The starting design was a 70-residue helical minibinder set against the peptide methionine sulfoxide reductase MsrB, an enzyme that repairs oxidized methionine.

Target sequence: MQKVVKSNDEWRKALTPEQYEITRQKGTERPFSGKYYDWKEKGIYRCVGCGNPLFSSKTKYDSGSGWPSYYAPYSEESVSEASDNSHDMVRTEVMCQRCGAHLGHVFKDGPPPTGLRYCINSLALQFASANDKESG

Starting binder sequence: QELGRELSKSELLEYEGKYREKFKDEKVRKRFRKFFLRFLSSAKKRDPDAPFTVKSVKKAIKYFEKKIKQ

The two are predicted to dock like this:
Amino acid sequence: MQKVVKSNDEWRKALTPEQYEITRQKGTERPFSGKYYDWKEKGIYRCVGCGNPLFSSKTKYDSGSGWPSYYAPYSEESVSEASDNSHDMVRTEVMCQRCGAHLGHVFKDGPPPTGLRYCINSLALQFASANDKESG
Amino acid sequence: QELGRELSKSELLEYEGKYREKFKDEKVRKRFRKFFLRFLSSAKKRDPDAPFTVKSVKKAIKYFEKKIKQ
């Protein structure tokens, strides 16, 4: 997989200020504020910065947390993980594997089959409908 | 503004109690309590420095109300 590398200025040009804050400055959107926490459409959630497929609607579930939640990534090329010891907490940061965008965190309180909860900022995602992609 | 007012832990529990009592069905009341505690826990895990505001609590409650109508 070919990585996407841009300067901070290039990212600021490509993203809205809110998207930049989330994906390049490791921000967290407020709960129940984003576009996708209650989104039900079938399709693929791509990285807002680089288009990398990150999550499928097939793994999305209603966690009640206020953020879109998934029990697995789209593929082995979707995300990377790193330890996050900020705020005197031990959390696992989730990033886009292609461009390094901060996406959110993964927790071990999720449902079967994985037991994982990928808790993701809507502002890091761009939804692509299955109908739009499969039209023809 | 009033929507941006930050809520203490005791105020959050008071909001939970007030809204829970508005539901007549005991099963819905139990579901609301469980939901609200999960909302508080999840938000703290994601952003421990961010305060809870009246706006954020109202958004969570509105989400719950939509879910029980489905």
């Amino acid at each position: 997989m070919q990585k996407v590398v841009k300067s901070n200025d290039e990212w600021r040009k490509a993203l809205t200020p809110e998207q930049y804050e989330i994906t390049r400055q490791k921000g967290t959107e407020r709960p129940f504020s984003g576009k996708y926490y209650d989104w039900k459409e079938k399709g693929i959630y791509r990285c807002v910065g680089c288009g990398n497929p990150l999550f499928s609607s097939k793994t999305k579930y209603d966690s009640g947390s206020g953020w879109p939640s998934y029990y697995a990534p789209y593929s082995e090329e979707s995300v990377s993980e790193a330890s996050d010891n900020s705020h005197d907490m031990v959390r696992t940061e989730v990033m886009c594997q292609r461009c390094g965008a901060h996406l959110g965190h993964v927790f071990k309180d999720g449902p079967p089959p994985t037991g994982l909860r990928y808790c993701i900022n809507s502002l890091a995602l761009q939804f692509a409908s299955a109908n739009d992609k499969e039209s023809g | 503004q009033e929507l941006g007012r930050e809520l203490s832990k005791s105020e959050l529990l008071e909001y939970e109690g007030k809204y829970r009592e508005k539901f007549k069905d005991e099963k819905v009341r139990k579901r609301f309590r469980k939901f609200f505690l999960r909302f508080l826990s999840s938000a703290k895990k994601r952003d421990p420095d961010a305060p809870f505001t009246v706006k954020s609590v109202k958004k969570a409650i509105k989400y719950f109300e939509k879910k029980i109508k489905q």

All structures and binding effects described here were predicted by computation, and none was measured.

The binder faced the target with its second and third helices and the loop between them. Its Phe35, Phe39, Lys59, Ala60 and Tyr63 gathered around target Phe32, while its Arg46 reached among target Thr28, Trp67, Phe107 and Cys119. In the binder's loop, Pro48 and Asp49 met target His87. Salt bridges joined binder Lys45 to target Asp109 and binder Lys67 to target Asp62. Each variant was made from, and compared with, the best design so far, called the template.

## Variant 1: Phe39Tyr

The Phe39Tyr substitution in helix 2 was expected to hurt binding. Both rings lay against target Pro31 and Phe32, so the contacts offered no clear cause, though a hydroxyl may be costly to bury beside such nonpolar neighbors. Phe39 was kept.

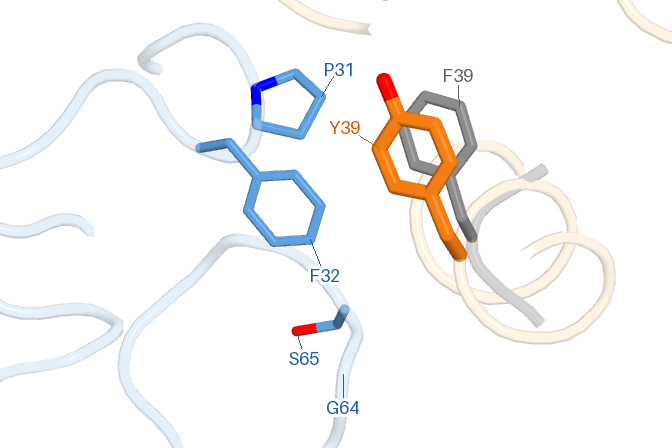
Phe39Tyr, with the old side chain in gray, the new one in orange, and target Pro31, Phe32, Gly64 and Ser65 in blue. Here and below, any dashes link polar atoms that lie close in one sampled model; the text goes by what most predictions agree on, which may be fewer bonds.

## Variant 2: Ser42Leu and Lys59Arg

With Ser42Leu in helix 2 and Lys59Arg in helix 3, the design was predicted to bind more tightly. Leucine brought a larger nonpolar surface to target Ser65, and arginine extended the contact with target Phe32 to Ser33. Binder Arg46 gained hydrogen bonds to target Thr28 and His105, while binder Lys45 lost both its backbone hydrogen bond to target Arg91 and its close approach to the like-charged target Arg117. This variant could not separate the two substitutions, and both entered the template.

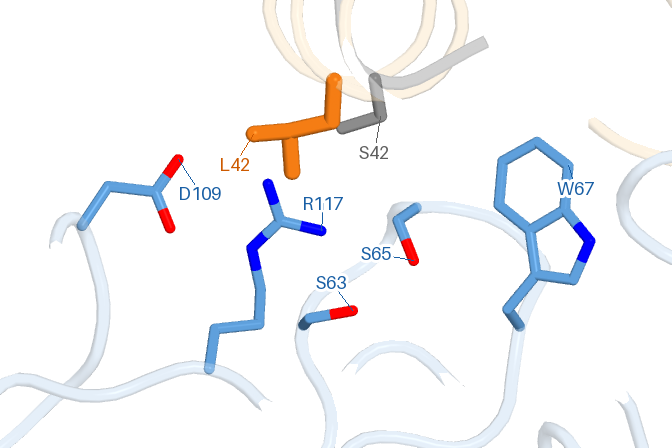
Ser42Leu beside target Ser65, Trp67 and Arg117.

## Variant 3: Lys67Asn

Lys67Asn, late in helix 3, was strongly disfavored by the calculation. The lysine had formed a salt bridge with target Asp62, which the shorter, neutral asparagine hardly reached. That loss may have contributed, but one replacement could not show that the charge was required.

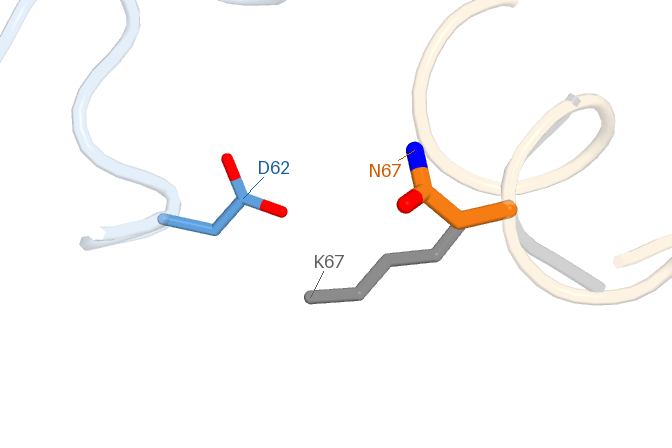
Lys67Asn near target Asp62.

## Variant 4: Arg38Ile

The Arg38Ile variant was predicted to bind much more weakly. In the template, this helix 2 arginine donated a hydrogen bond to the backbone of target Ser63, which an isoleucine side chain cannot do. The variant could not be placed reliably on the target, so that explanation remained tentative.

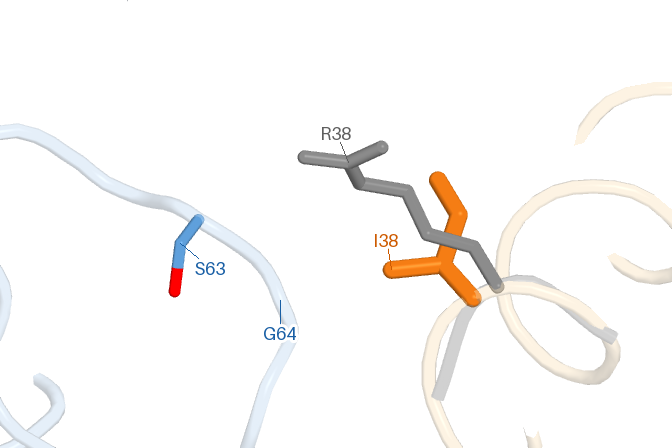
Arg38Ile, laid onto the template's pose, with target Ser63 and Gly64.

## Variant 5: Leu42Ile

Leu42Ile was expected to hurt binding greatly. Leucine had rested against target Ser65, whereas its isomer gave no dependable binding arrangement. Isoleucine branches next to the backbone, and may have fitted poorly where helix 2 approached the target.

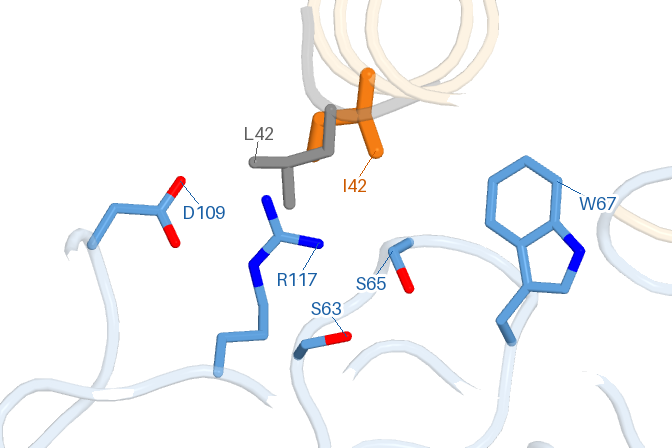
Leu42Ile with target Ser63, Ser65, Trp67 and Arg117.

## Variant 6: Arg59Trp

The calculation heavily disfavored Arg59Trp. Tryptophan still touched target Phe32 and Ser33, but binder Arg38 lost its hydrogen bond to the backbone of target Ser63. The rigid indole may have shifted the binder where a slender, flexible side chain could adapt.

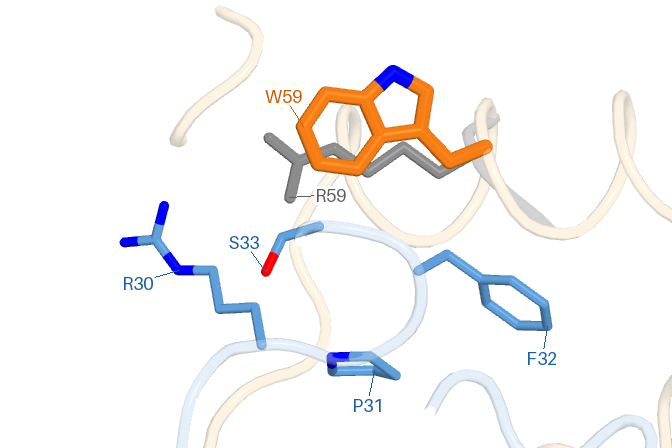
Arg59Trp alongside target Arg30, Pro31, Phe32 and Ser33.

## Variant 7: Asp49Ser

Asp49Ser, in the connecting loop, left predicted binding about the same. Serine preserved both the hydrogen bond and the packing with target His87, suggesting that a small polar group sufficed without a negative charge. The template retained Asp49.

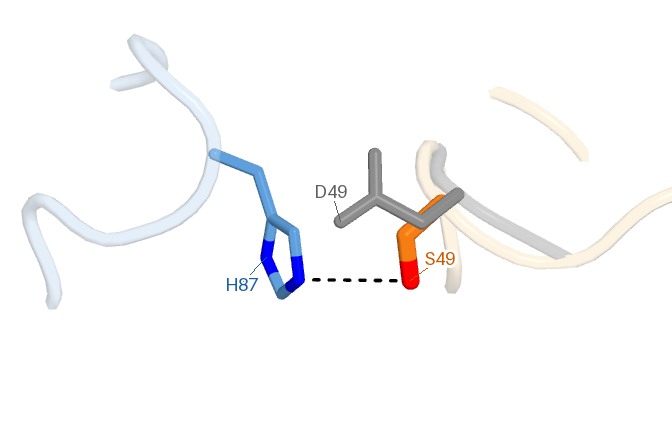
Asp49Ser next to target His87.

## Variant 8: Ala50Met

Ala50Met was expected neither to help nor to hurt. This loop alanine had only grazed target Arg30, while methionine lay against target Thr28, Arg30 and Pro31. Binder Asp47, however, lost its own contact with Thr28, perhaps offsetting the gain. Ala50 stayed.

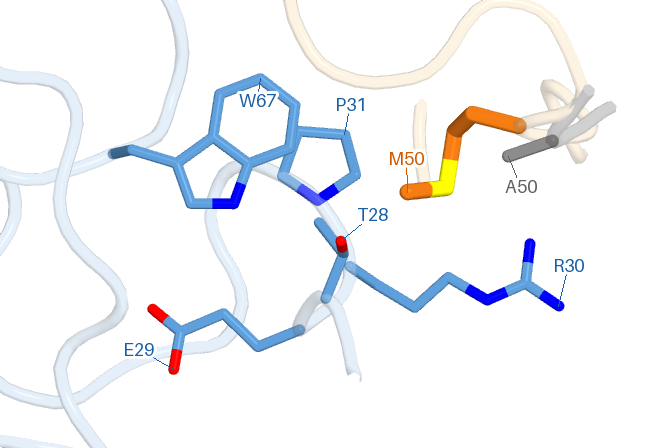
Ala50Met with target Thr28, Arg30 and Pro31.

## Variant 9: Arg46Met

Arg46Met, at the end of helix 2, was favored by the calculation and joined the template. Arginine had hydrogen-bonded to target Thr28, His105, Asn121 and the Cys119 backbone, but sat near the positive charge of target Arg91. Methionine gave up those bonds and the contact with target Phe107, yet still nestled against target Thr28, Trp67 and Cys119. Its backbone kept a hydrogen bond to Arg91, and binder Lys45 regained its own.

Relief from charge repulsion, and from the cost of stripping water from arginine, probably outweighed the lost bonds. A hydrogen bond at an interface must compete with those the same group could make in water.

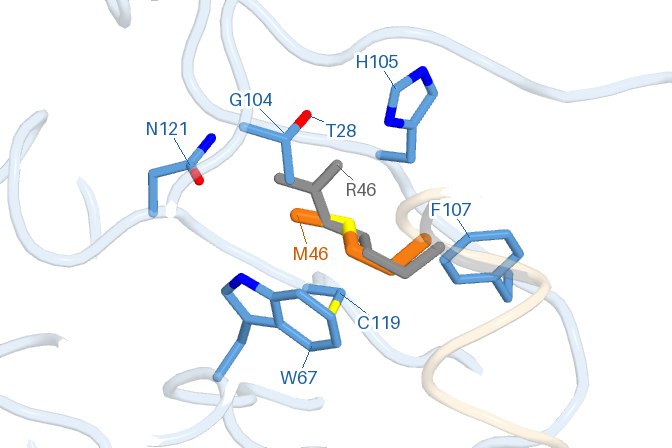
Arg46Met among target Thr28, Trp67, His105, Phe107, Cys119 and Asn121.

## Variant 10: Met46Pro

With Met46Pro, the design was predicted to bind far more weakly, and no trustworthy complex emerged. Proline lacks methionine's reach toward target Trp67 and Cys119, and its ring may have distorted the helical backbone that bonded to target Arg91.

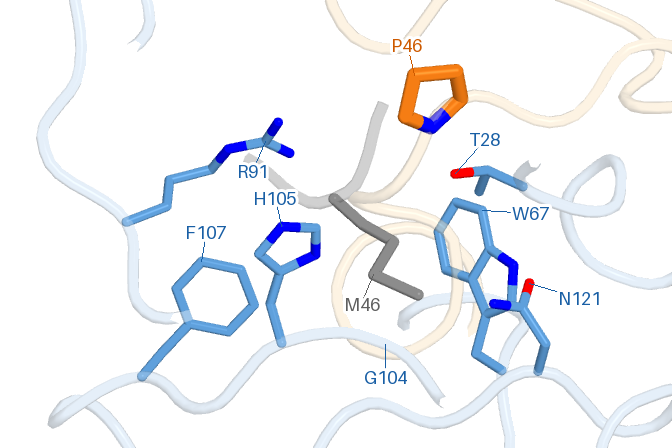
Met46Pro, laid onto the template's pose, with target Thr28, Trp67 and Arg91.

## Variant 11: Ser56Asp

Ser56Asp, early in helix 3, was expected to help binding. Serine had made only glancing contact with target Arg30 and Pro31. Aspartate formed a salt bridge with the first and settled against the second, so charge complementarity was the likely source of the gain. Asp56 was carried forward.

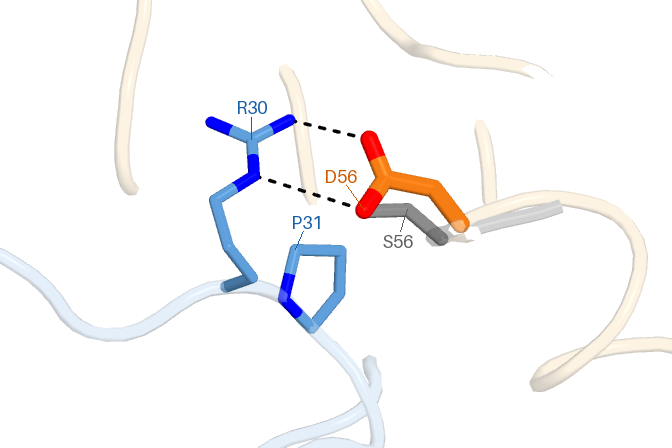
Ser56Asp beside target Arg30 and Pro31.

## Variant 12: Asp56Tyr

Asp56Tyr was sharply disfavored by the calculation. Tyrosine leaned on target Arg30 and Pro31 but could not supply the salt bridge. Binder Pro51 also lost its backbone hydrogen bond to Arg30, and binder Phe35 and Leu42 parted from target Phe32 and Arg117, respectively. These scattered losses suggested that the bulky ring had disturbed the binder's seating.

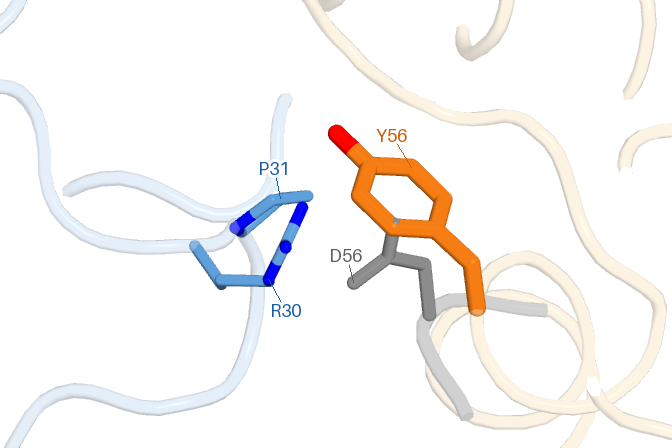
Asp56Tyr with target Arg30 and Pro31.

## Variant 13: Ala50Ile

The Ala50Ile variant was predicted to bind about as tightly as the template and was not adopted. Isoleucine reached target Pro31, but binder Asp47 lost a salt bridge to target Arg30, and binder Leu42 lost contact with target Arg117. Again, a larger residue here appeared merely to trade contacts.

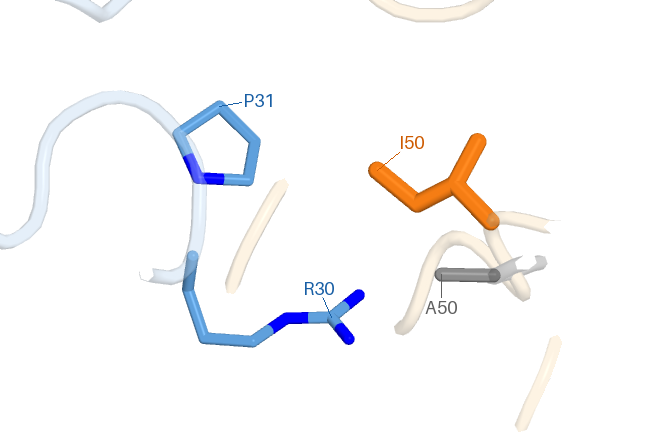
Ala50Ile near target Arg30 and Pro31.

## Variant 14: Glu21Gly

Glu21Gly, in helix 1, made no appreciable difference to computed binding. Neither residue touched the target consistently, although binder Phe39 lost a contact with target Ser65. Glu21 remained.

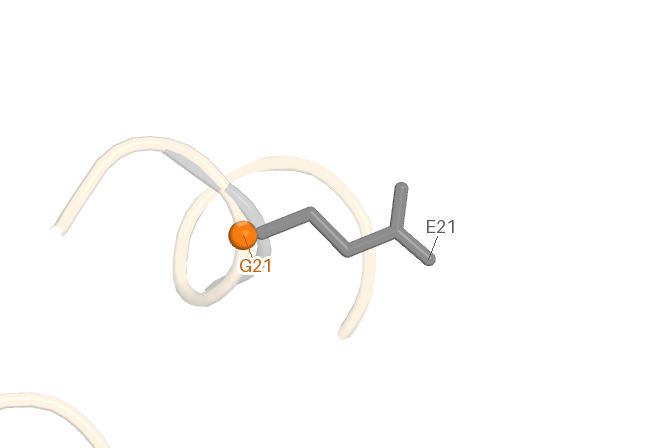
Glu21Gly, with no target residue near enough to draw.

## Variant 15: Gly4Asn

The calculation was indifferent to Gly4Asn. This loop position near the binder's amino terminus made no lasting target contact with either residue, and glycine was retained.

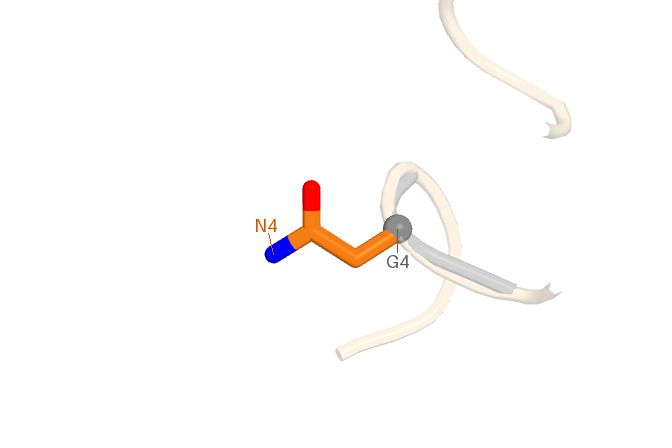
Gly4Asn, too far from the target for any of its residues to appear.

## Variant 16: Lys67Leu

Lys67Leu was expected to leave binding essentially unchanged, and lysine stayed. Leucine gave up the salt bridge to target Asp62, and binder Phe39 slipped from target Ser65, but a positive charge near target Lys40 was also removed. Attraction and repulsion may have roughly cancelled. Since asparagine had lost the same bridge in an earlier template, that loss alone did not explain its large penalty.

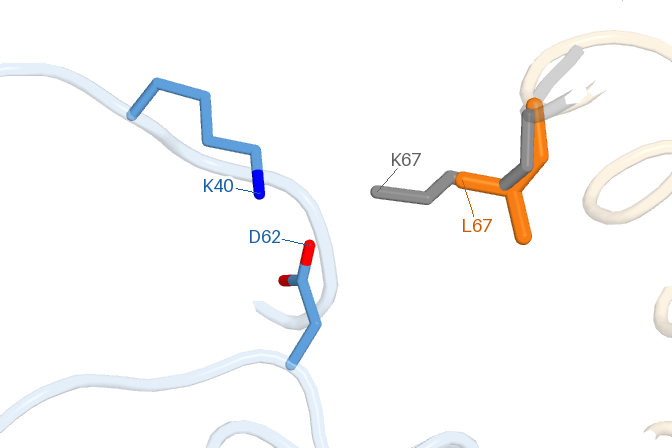
Lys67Leu with target Lys40 and Asp62.

## Variant 17: Arg59Lys

Restoring the original residue through Arg59Lys was predicted to have little effect, and Arg59 was kept. Lysine held the contact with target Phe32 but not Ser33. This pointed to Ser42Leu as the main contributor in variant 2, although the template had changed since then.

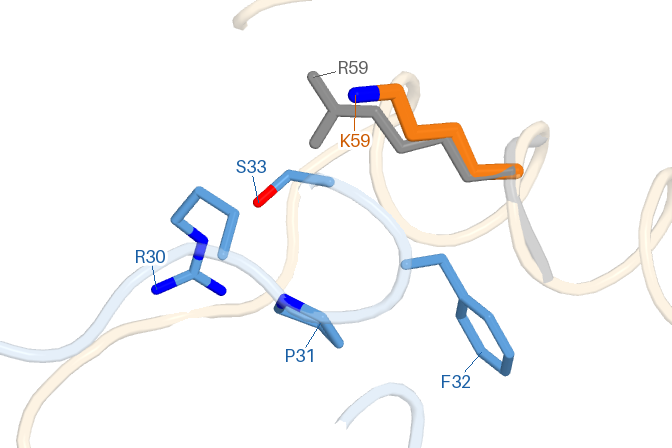
Arg59Lys alongside target Phe32 and Ser33.

## Variant 18: Tyr63Leu

Tyr63Leu, in helix 3, was expected to hurt binding. Leucine still met target Phe32 and Tyr37 but no longer reached target Asp38, while binder Phe35 and Phe39 lost contact with target Phe32 and Ser65, respectively. The longer aromatic side chain probably helped seat the whole cluster, and it was retained.

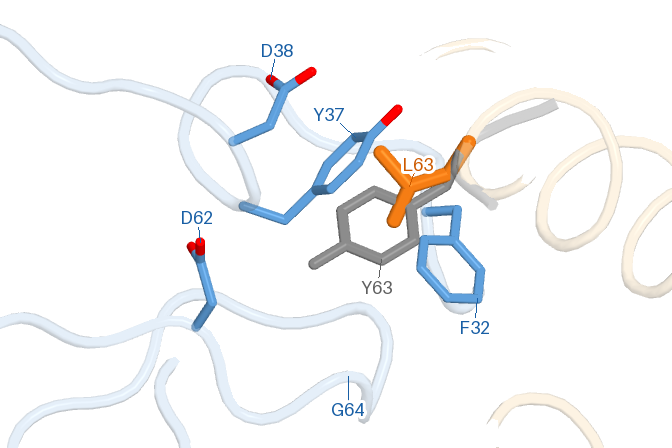
Tyr63Leu among target Phe32, Tyr37 and Asp38.

## The final design

The best design was variant 11, which combined Ser42Leu, Arg46Met, Ser56Asp and Lys59Arg. It was predicted to bind much more tightly than the starting design, and its interface was modelled with confidence.

Final binder sequence: QELGRELSKSELLEYEGKYREKFKDEKVRKRFRKFFLRFLSLAKKMDPDAPFTVKDVKRAIKYFEKKIKQ

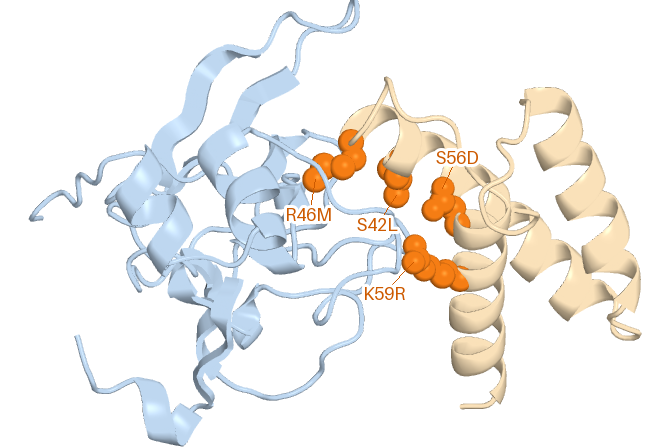
The final complex, with the target in pale blue, the binder in pale orange and the substituted side chains as orange spheres.

For this face of MsrB, the predictions favored an aromatic cluster of binder Phe35, Phe39 and Tyr63 around target Phe32, flanked by a flexible arginine or lysine at position 59. On helix 2, they favored arginine at 38, leucine at 42 against target Ser65, and neutral methionine at 46 against target Trp67 and Cys119. On helix 3, they favored aspartate at 56 opposite target Arg30.

The substitutions tried at binder positions 4, 21, 49 and 50 mattered little, while position 67 accepted leucine in one template but not asparagine in another. The calculations argued against an added hydroxyl at 39, isoleucine at 38 or 42, proline at 46, bulky rings at 56 or 59, and leucine in place of the ring at 63.